# A helical minibinder against Sporolactobacillus CheW

The target is the chemotaxis protein CheW from Sporolactobacillus. Its site combines largely hydrophobic strands and loops with a helical stretch carrying both charged and nonpolar side chains. The binder has 82 residues and four helices. All structures and binding effects here are computed, not measured.

Target sequence: MTIDSEEYSGISVFVGAHEVGLLIKDIQEIIEPVSTFPVPVTDSSLEGLISLRGSVLPVIALKLILHASQSPFTNKDKKYVICAADSKIAALDVDAVGDTFTFDSNQLSDSNYDDQTGIITKQVELSGKTLQILNVSELIQLTSGLNKTTREAIGYSLTN

Starting binder sequence: RDATRLYSAKIARLLDEYKDEVTDPEQRALIEDLLQAARALARDPDNPEAQEAFREAYVGTLRRARAVGDHELVDRLFDLVF

Predicted starting complex, target first:
């Protein structure tokens, strides 16, 4: 028996008051937040590093990247969503995890959401709403670039 | 704690390999200091004096690397994260 895997499933997450989707194919696991090691001279989009099964990975401050409003959730709701794309791995710091969803290809389209970050490239039409989908590859690239800019500035701010 | 130990060990490994490529004597001395601070932090990751010494040595090493145009060291130290 051959089982056709629907590649089209995801889980919603909340960043501030905003709900955005993550595709299951990009998610490795969801864990309770743990203490981070702060890396010197980084952009605020990098909260720090965590260890997961002997590997070190960055924690991305998604609320800062998305300029999220004040969250209606408490710290007890927070999770780290461990995501991977392009052979890179990162933890996304989200205020809460929402529901799973499924969709077929005709429900997926290019997003016209203009957040100026480039990390929301797709959207999914679900029953009665449109859910914006985070592009994990673009998110990791953006965060790496912001931290490169910060390190390029070192020396100028430390001359005093 | 485990992230502190793993990251500082990665830094030490990188610097132990990189130091022989550096010709600027002040930069080499700063790299040696950061290497020793990273090893000390890896051995005792919760020690606040080791954490402070690592942070200070890290910043000093990056500052000198920028001043002498060693963009490779700057890039490699940051790329250990991503």
């Amino acid at each position: 028996m051959t089982i056709d895997s629907e590649e089209y499933s995801g889980i919603s997450v909340f960043v501030g008051a905003h709900e955005v989707g993550l595709l299951i194919k990009d998610i490795q696991e969801i864990i309770e937040p743990v203490s981070t090691f702060p890396v010197p001279v980084t952009d605020s989009s990098l909260e720090g590093l965590i260890s997961l099964r002997g590997s070190v990975l960055p924690v991305i401050a998604l609320k800062l990247i998305l300029h999220a409003s004040q969250s209606p959730f408490t710290n007890k709701d927070k999770k780290y969503v461990i995501c991977a794309a392009d052979s890179k791995i990162a933890a996304l710091d989200v205020d809460a995890v929402g529901d799973t969803f499924t969709f077929d290809s005709n429900q997926l389209s290019d997003s016209n959401y203009d957040d100026q970050t480039g990390i929301i490239t797709k959207q999914v039409e679900l029953s009665g709403k449109t859910l914006q989908i985070l592009n994990v590859s673009e998110l990791i690239q953006l965060t790496s670039g912001l931290n490169k800019t910060t390190r390029e500035a070192i020396g100028y701010s430390l001359t005093n | 704690r485990d992230a502190t130990r793993l990251y500082s060990a990665k830094i030490a490994r990188l610097l132990d390999e990189y130091k022989d490529e550096v010709t600027d004597p002040e930069q080499r001395a700063l790299i040696e200091d950061l290497l020793q601070a990273a090893r000390a932090l890896a051995r005792d990751p919760d020690n606040p004096e080791a954490q402070e010494a690592f942070r200070e040595a890290y910043v000093g090493t990056l500052r000198r690397a920028r001043a002498v145009g060693d963009h490779e060291l700057v890039d490699r130290l940051f790329d250990l994260v991503f």

Each variant changes the template, meaning the best binder so far.

## The binder's C-terminus and helical face

Variant 1, p.Arg66Ala + p.Asp75Leu + p.Phe82Tyr, has much weaker predicted binding. In the template, Arg66 hydrogen-bonds to the backbone of target Glu152, Asp75 lies near that same acid, and the terminal Phe82 nestles among target Leu46, Pro58, Thr143, Ser144 and Asn147. The variant cannot be placed reliably, but any relief of charge repulsion appears insufficient.

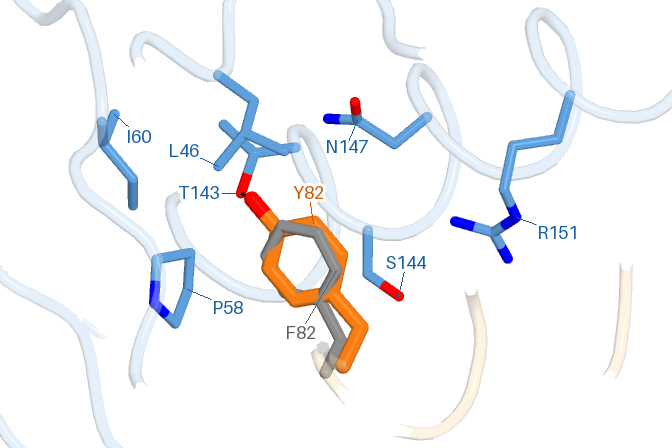
The p.Phe82Tyr change, with the old side chain gray, the new one orange, and target residues including Leu46, Pro58 and Asn147 blue. Dashes in these pictures mark polar contacts in a single prediction; a bond that most other predictions lack is treated as absent in the text.

Variant 2, p.Asp2Lys + p.Ala3Leu + p.Tyr58Ile, is predicted to be severely damaging. Binder Ala3, in helix 1, sits against target Leu49, Ile50 and Ser51, while Tyr58, in helix 3, meets target Pro40. Leucine may crowd the strand and isoleucine may cover the proline poorly, though no dependable model confirms either.

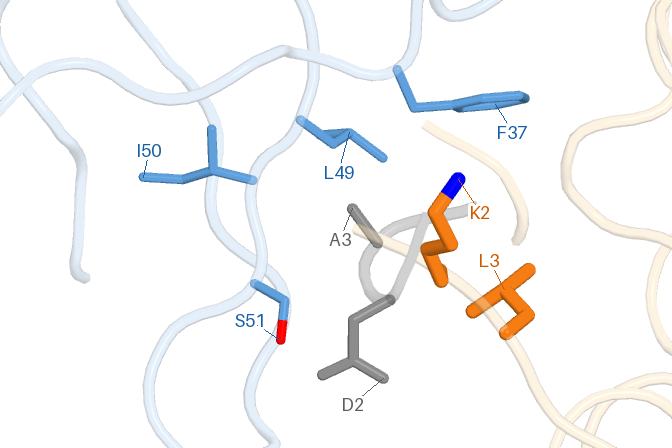
The p.Ala3Leu and p.Asp2Lys changes, overlaid on the template pose near target Leu49, Ile50 and Ser51.

Variant 3, p.Arg63Glu + p.Phe82Leu, greatly reduces predicted binding. Binder position 63 loses its contact with target Leu158. Leu82 still reaches target Leu46, Pro58 and Asn147 but covers less of the helix than the ring does, and the binder shifts its pose.

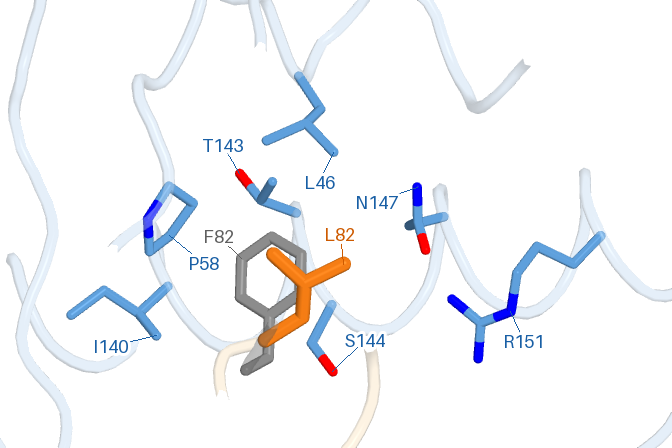
The p.Phe82Leu change among target Leu46, Pro58, Ser144 and Asn147.

Variant 4, p.Arg55His + p.Arg66Glu + p.Asp79Ile, is expected to reduce affinity sharply. In the template, Arg55 rests on target Pro40 and Asp79 has no lasting contact. The new arrangement is uncertain, but glutamate at binder position 66 could repel target Glu152.

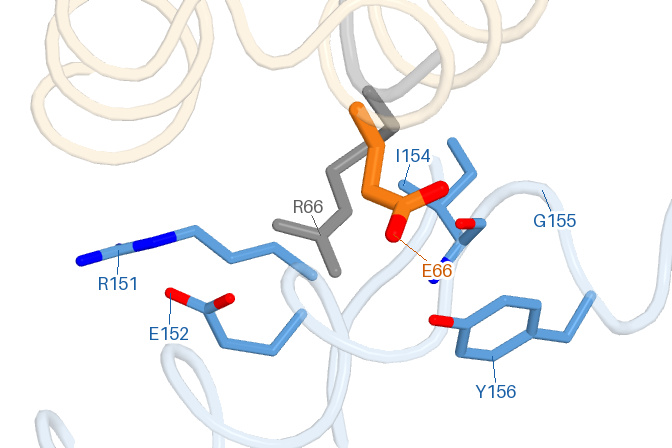
The p.Arg66Glu change, overlaid on the template pose beside target Arg151, Glu152 and Ile154.

Variant 5, p.Asp2Glu + p.Leu6Ile, leaves predicted binding essentially unchanged. The binder's longer Glu2 settles against target Ser51, which aspartate only grazes, and Ile6 keeps leucine's contacts with target Gly54 and Val56. Both changes preserve side-chain chemistry, and the template stays as it is.

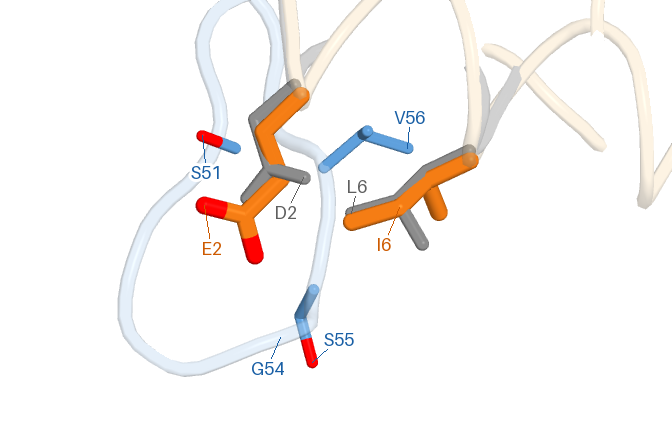
The p.Leu6Ile and p.Asp2Glu changes beside target Ser51, Gly54 and Val56.

With variant 6, p.Val74Phe + p.Phe82Leu, predicted binding is weaker. In binder helix 4, Phe74 gains packing against target Arg151 and Ile154. However, Leu82 loses target Leu46, Ser144 and the backbone hydrogen bond to target Lys88, while binder Arg66 and Phe78 also shed packing. The losses appear to outweigh the gain.

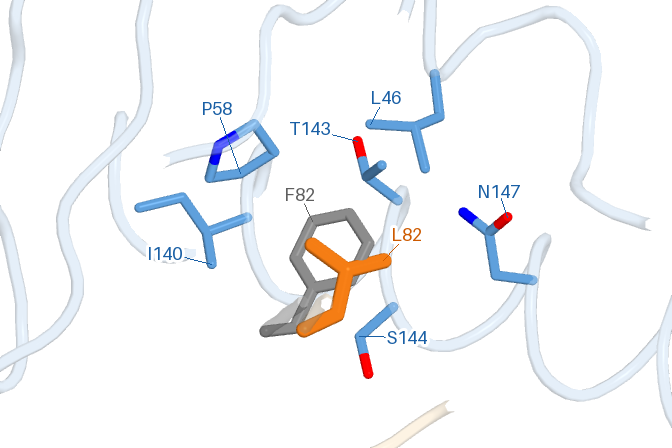
The p.Phe82Leu change with target Leu46, Pro58, Thr143 and Asn147.

Variant 7, p.Ala3Met + p.Tyr58Phe + p.Phe82Arg, is predicted to be highly damaging. No trustworthy complex emerges. The binder's Arg82 would bring a charge against nonpolar target Leu46 and Pro58, and its Met3 would need more room along the target strand, so either could contribute.

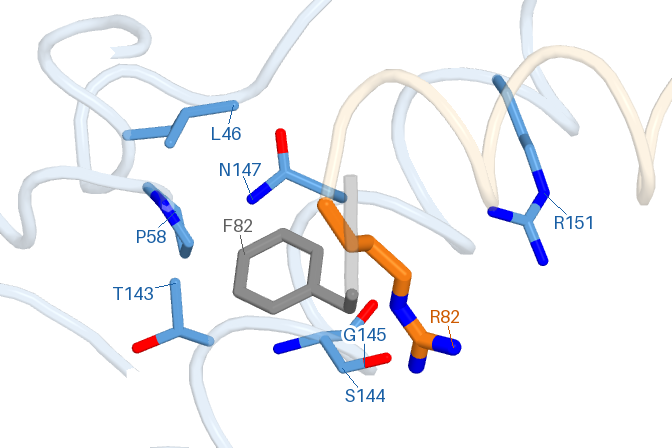
The p.Phe82Arg change, overlaid on the template pose near target Leu46, Pro58 and Ser144.

For variant 8, p.Leu6Arg + p.Asp33Ala + p.Phe82Leu, predicted binding falls steeply. Binder Asp33, in helix 2, has no regular target partner. Suspicion therefore falls on the charge introduced beside target Val56 and on the missing terminal ring, although the modelled placement is unreliable.

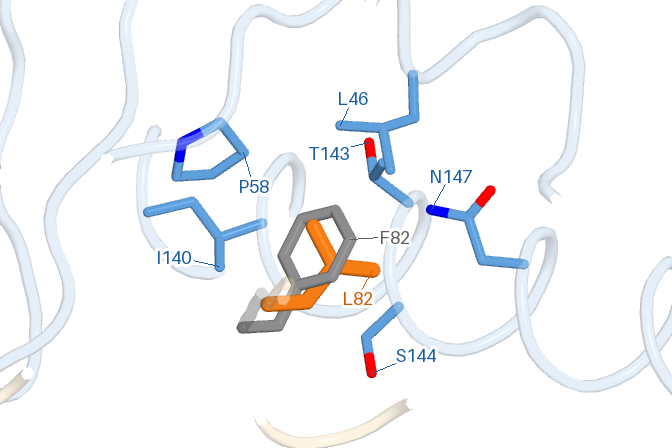
The p.Phe82Leu change near target Leu46, Pro58 and Ile140.

## Around the target's helical stretch

Variant 9, p.Asp2Ser + p.Leu62Asp + p.Arg66Asn, has far weaker predicted binding. Binder Asp62 forms a salt bridge with target Arg151 but gives up leucine's packing against target Val41 and Ile154. The binder's Asn66 only brushes the helix, losing arginine's hydrogen bond, and its Ser2 remains peripheral. The new charge pair apparently cannot replace the lost contacts.

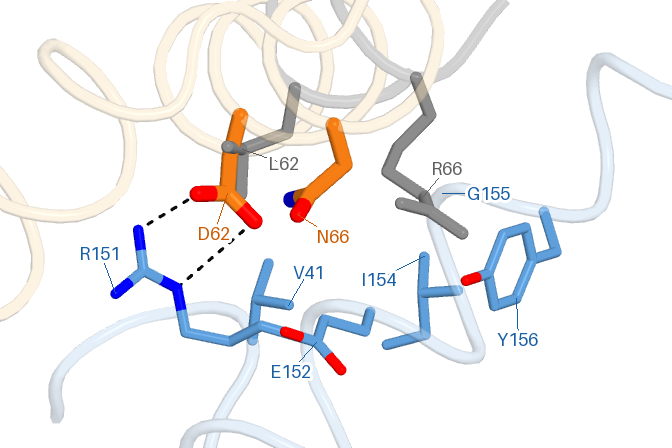
The p.Arg66Asn and p.Leu62Asp changes with target Val41, Arg151, Glu152 and Ile154.

Variant 10, p.Leu6Gly + p.Leu62Arg, is expected to reduce affinity greatly. Glycine removes the side chain covering target Gly54 and Val56 and may loosen helix 1. Arginine would put a positive charge by target Val41 and Ile154. Without a credible pose, both explanations remain inferences.

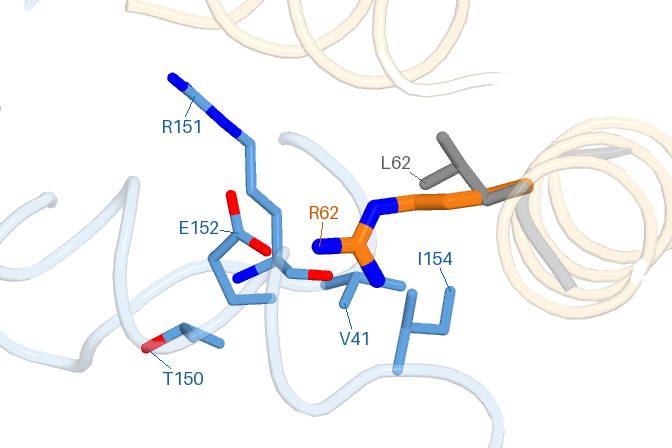
The p.Leu62Arg change, overlaid on the template pose near target Val41, Arg151 and Ile154.

In variant 11, p.Phe54Tyr + p.Phe82Leu, predicted binding is strongly reduced. The template's Phe54 lies against target Phe37 and Pro40, where an added hydroxyl might be awkward to bury. The geometry is unresolved, and any such cost cannot be separated from that of binder Leu82.

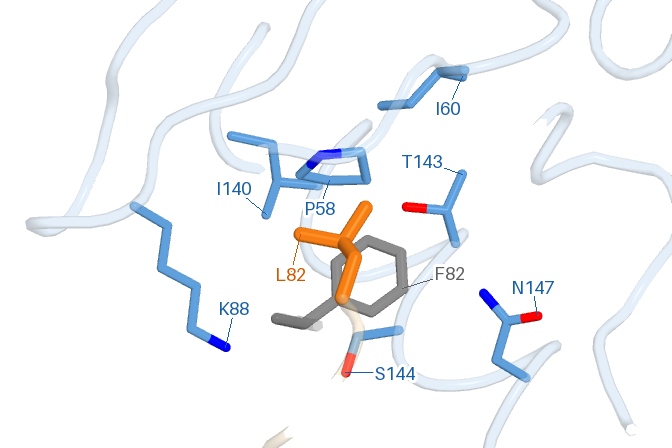
The p.Phe82Leu change with target Pro58, Lys88, Thr143 and Asn147.

Variant 12, p.Tyr7Trp + p.Arg63Val + p.Arg66Glu, is predicted to be very damaging. The template's Tyr7 fits against target Phe37 and Leu49, where tryptophan may be too bulky. Valine may fall short of target Leu158, and glutamate again risks repelling target Glu152. The model is too uncertain to distinguish these possibilities.

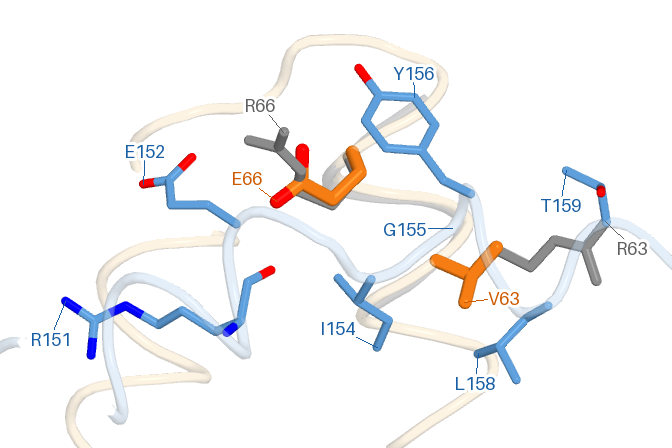
The p.Arg66Glu and p.Arg63Val changes, overlaid on the template pose near target Glu152, Ile154 and Leu158.

Variant 13, p.Asp2Glu + p.Arg66Leu + p.Phe78Asp, improves predicted binding. In binder helix 4, Asp78 trades aromatic packing against target Asn147 and Arg151 for a salt bridge to Arg151 and contact with target Lys148. Binder Leu66 gives up the backbone hydrogen bond but lies against target Ile154 and Gly155, while Glu2 reaches target Ser51.

The binder's Tyr58 and Leu62 also gain packing against target Arg151. Unlike variant 9, this variant pairs that arginine with an acid while keeping the hydrophobic contacts nearby. That plausibly explains the gain, although no change is tested alone. All three enter the new template.

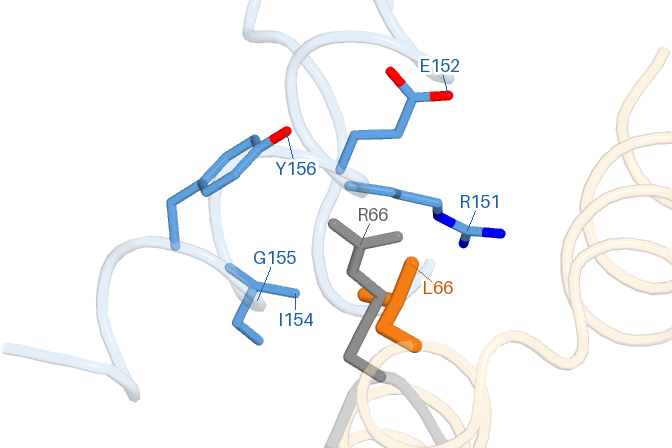
The p.Arg66Leu change beside target Glu152, Ile154 and Gly155.

## The target's proline-containing loop

Variant 14, p.Leu41Ile + p.Tyr58Phe, has much weaker predicted binding than this template. Binder Ile41, in helix 2, still touches target Phe37, and Phe58 still meets target Pro40 and Arg151. What disappears is the template's hydrogen bond from Tyr58 to target Arg151. The hydroxyl may help position that arginine, though a cost from the isoleucine cannot be excluded.

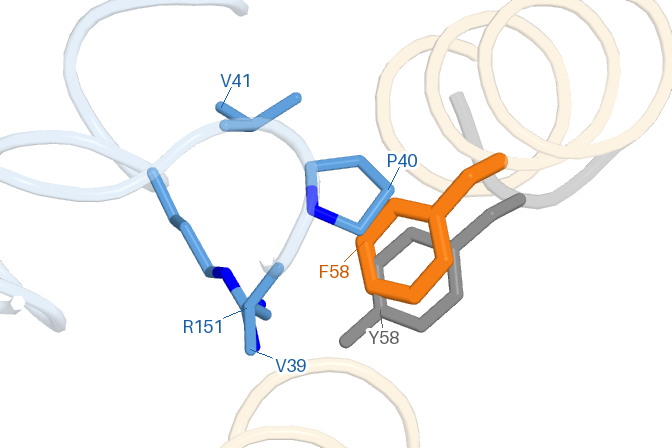
The p.Tyr58Phe change with target Val39, Pro40, Val41 and Arg151.

Variant 15, p.Thr4Glu + p.Arg55Trp + p.Leu62Phe, is expected to reduce affinity substantially. Binder Trp55 meets target Phe37, Leu49 and Val56 instead of Pro40, while binder positions 4, 41 and 54 all lose target Phe37. Binder Phe62 keeps target Arg151 but leaves Val41 and Ile154. Despite some new contacts elsewhere, the larger side chains seem to disrupt the fit around the loop.

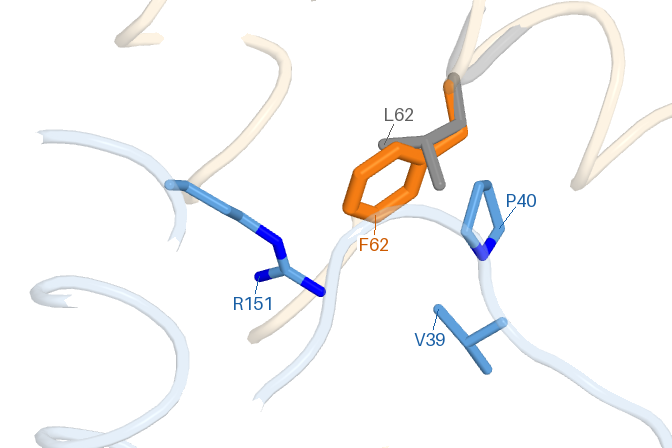
The p.Leu62Phe change near target Val39, Pro40 and Arg151, with the old binder overlaid on the new pose.

## Helix 1 and the interface margins

Variant 16, p.Glu2Asp + p.Leu6Ile, is predicted to be advantageous. The binder's restored Asp2 only skims target Ser51, and Ile6 contacts the same target Gly54 and Val56 as leucine. These contacts do not explain the gain, and Ile6 brings no evident benefit in variant 5, so context may matter. This variant becomes the template.

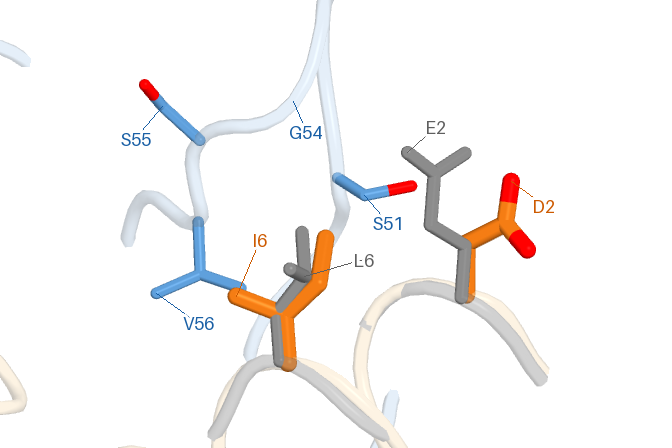
The p.Leu6Ile and p.Glu2Asp changes beside target Ser51, Gly54 and Val56.

Variant 17, p.Arg13Glu + p.Val74Ile, is predicted to be tolerated, with no clear gain. Neither binder position, in helices 1 and 4 respectively, engages the target consistently before or after. Binder Lys10 loses its contact with target Val56 at little apparent cost. The template is kept.

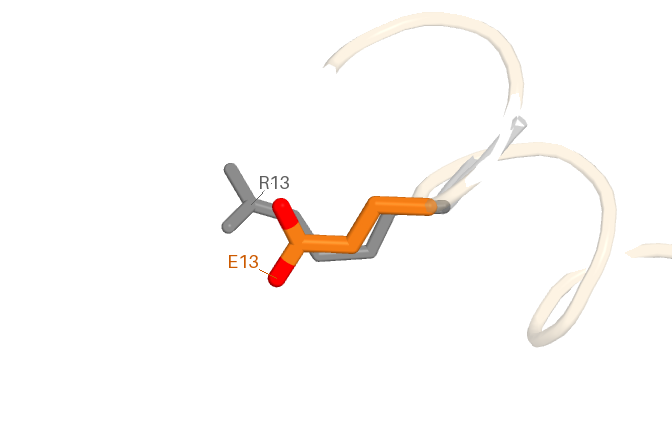
The p.Arg13Glu change, with no target residue close enough to draw.

With variant 18, p.Arg13Glu + p.Ala53Arg, predicted binding is about the same. Both binder positions stay clear of the interface, which probably explains why they accept altered charges. Binder Leu66 loses some packing against target Glu152, and neither change is carried forward.

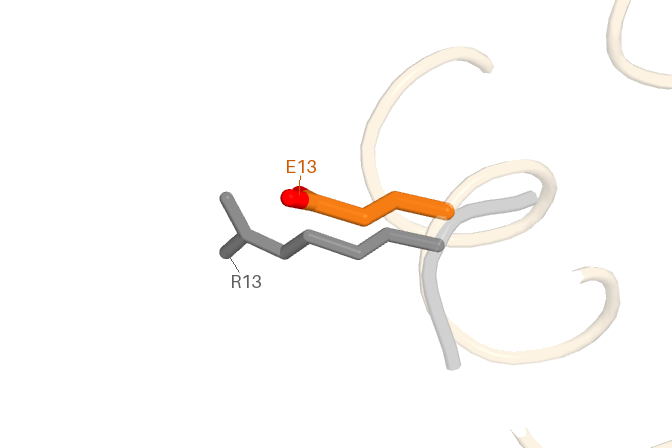
The p.Arg13Glu change, with no target residue within drawing range.

## What CheW wants from a binder

The best design is variant 16, whose predicted binding is far stronger than that of the starting binder and whose interface is modelled with confidence. Its net changes are p.Leu6Ile + p.Arg66Leu + p.Phe78Asp.

Final binder sequence: RDATRIYSAKIARLLDEYKDEVTDPEQRALIEDLLQAARALARDPDNPEAQEAFREAYVGTLRRALAVGDHELVDRLDDLVF

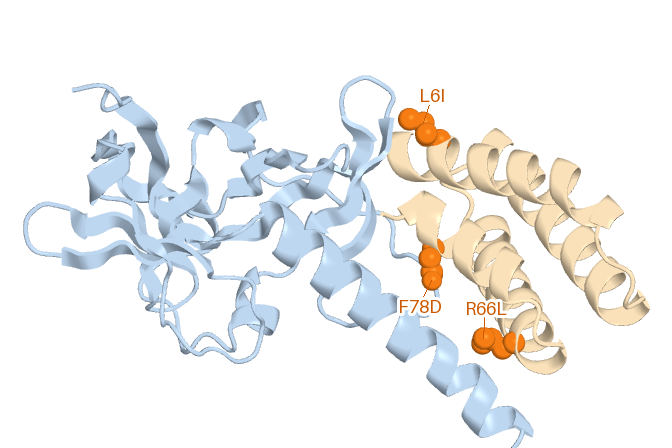
The whole final complex, with the target pale blue, the binder pale orange and side chains that differ from the start as orange spheres.

The predictions favor a broad, mostly hydrophobic binder face. Small Ala3 and aliphatic Ile6 lie along the target strands, while Thr4, Tyr7, Leu41 and Phe54 surround target Phe37. Binder Phe54, Arg55 and Tyr58 cover target Pro40. At the C-terminus, Val81 and aromatic Phe82 meet target Leu46, with the ring extending to target Pro58 and the adjacent helix.

Around target Arg151, they favor an acid at binder position 78 for a salt bridge and tyrosine at 58 for a hydrogen bond. Leucines at binder positions 62 and 66 cover the neighboring target Ile154.

The predictions argue against replacing binder Phe82 or Tyr58, putting charge or an aromatic ring at 62, enlarging Ala3, or using glycine or arginine at 6. At 66, alanine, asparagine and glutamate appear only in variants with much weaker predicted binding. Changes at the outlying positions 13 and 53 offer little. Because every variant combines changes, these preferences are inferred from patterns across variants.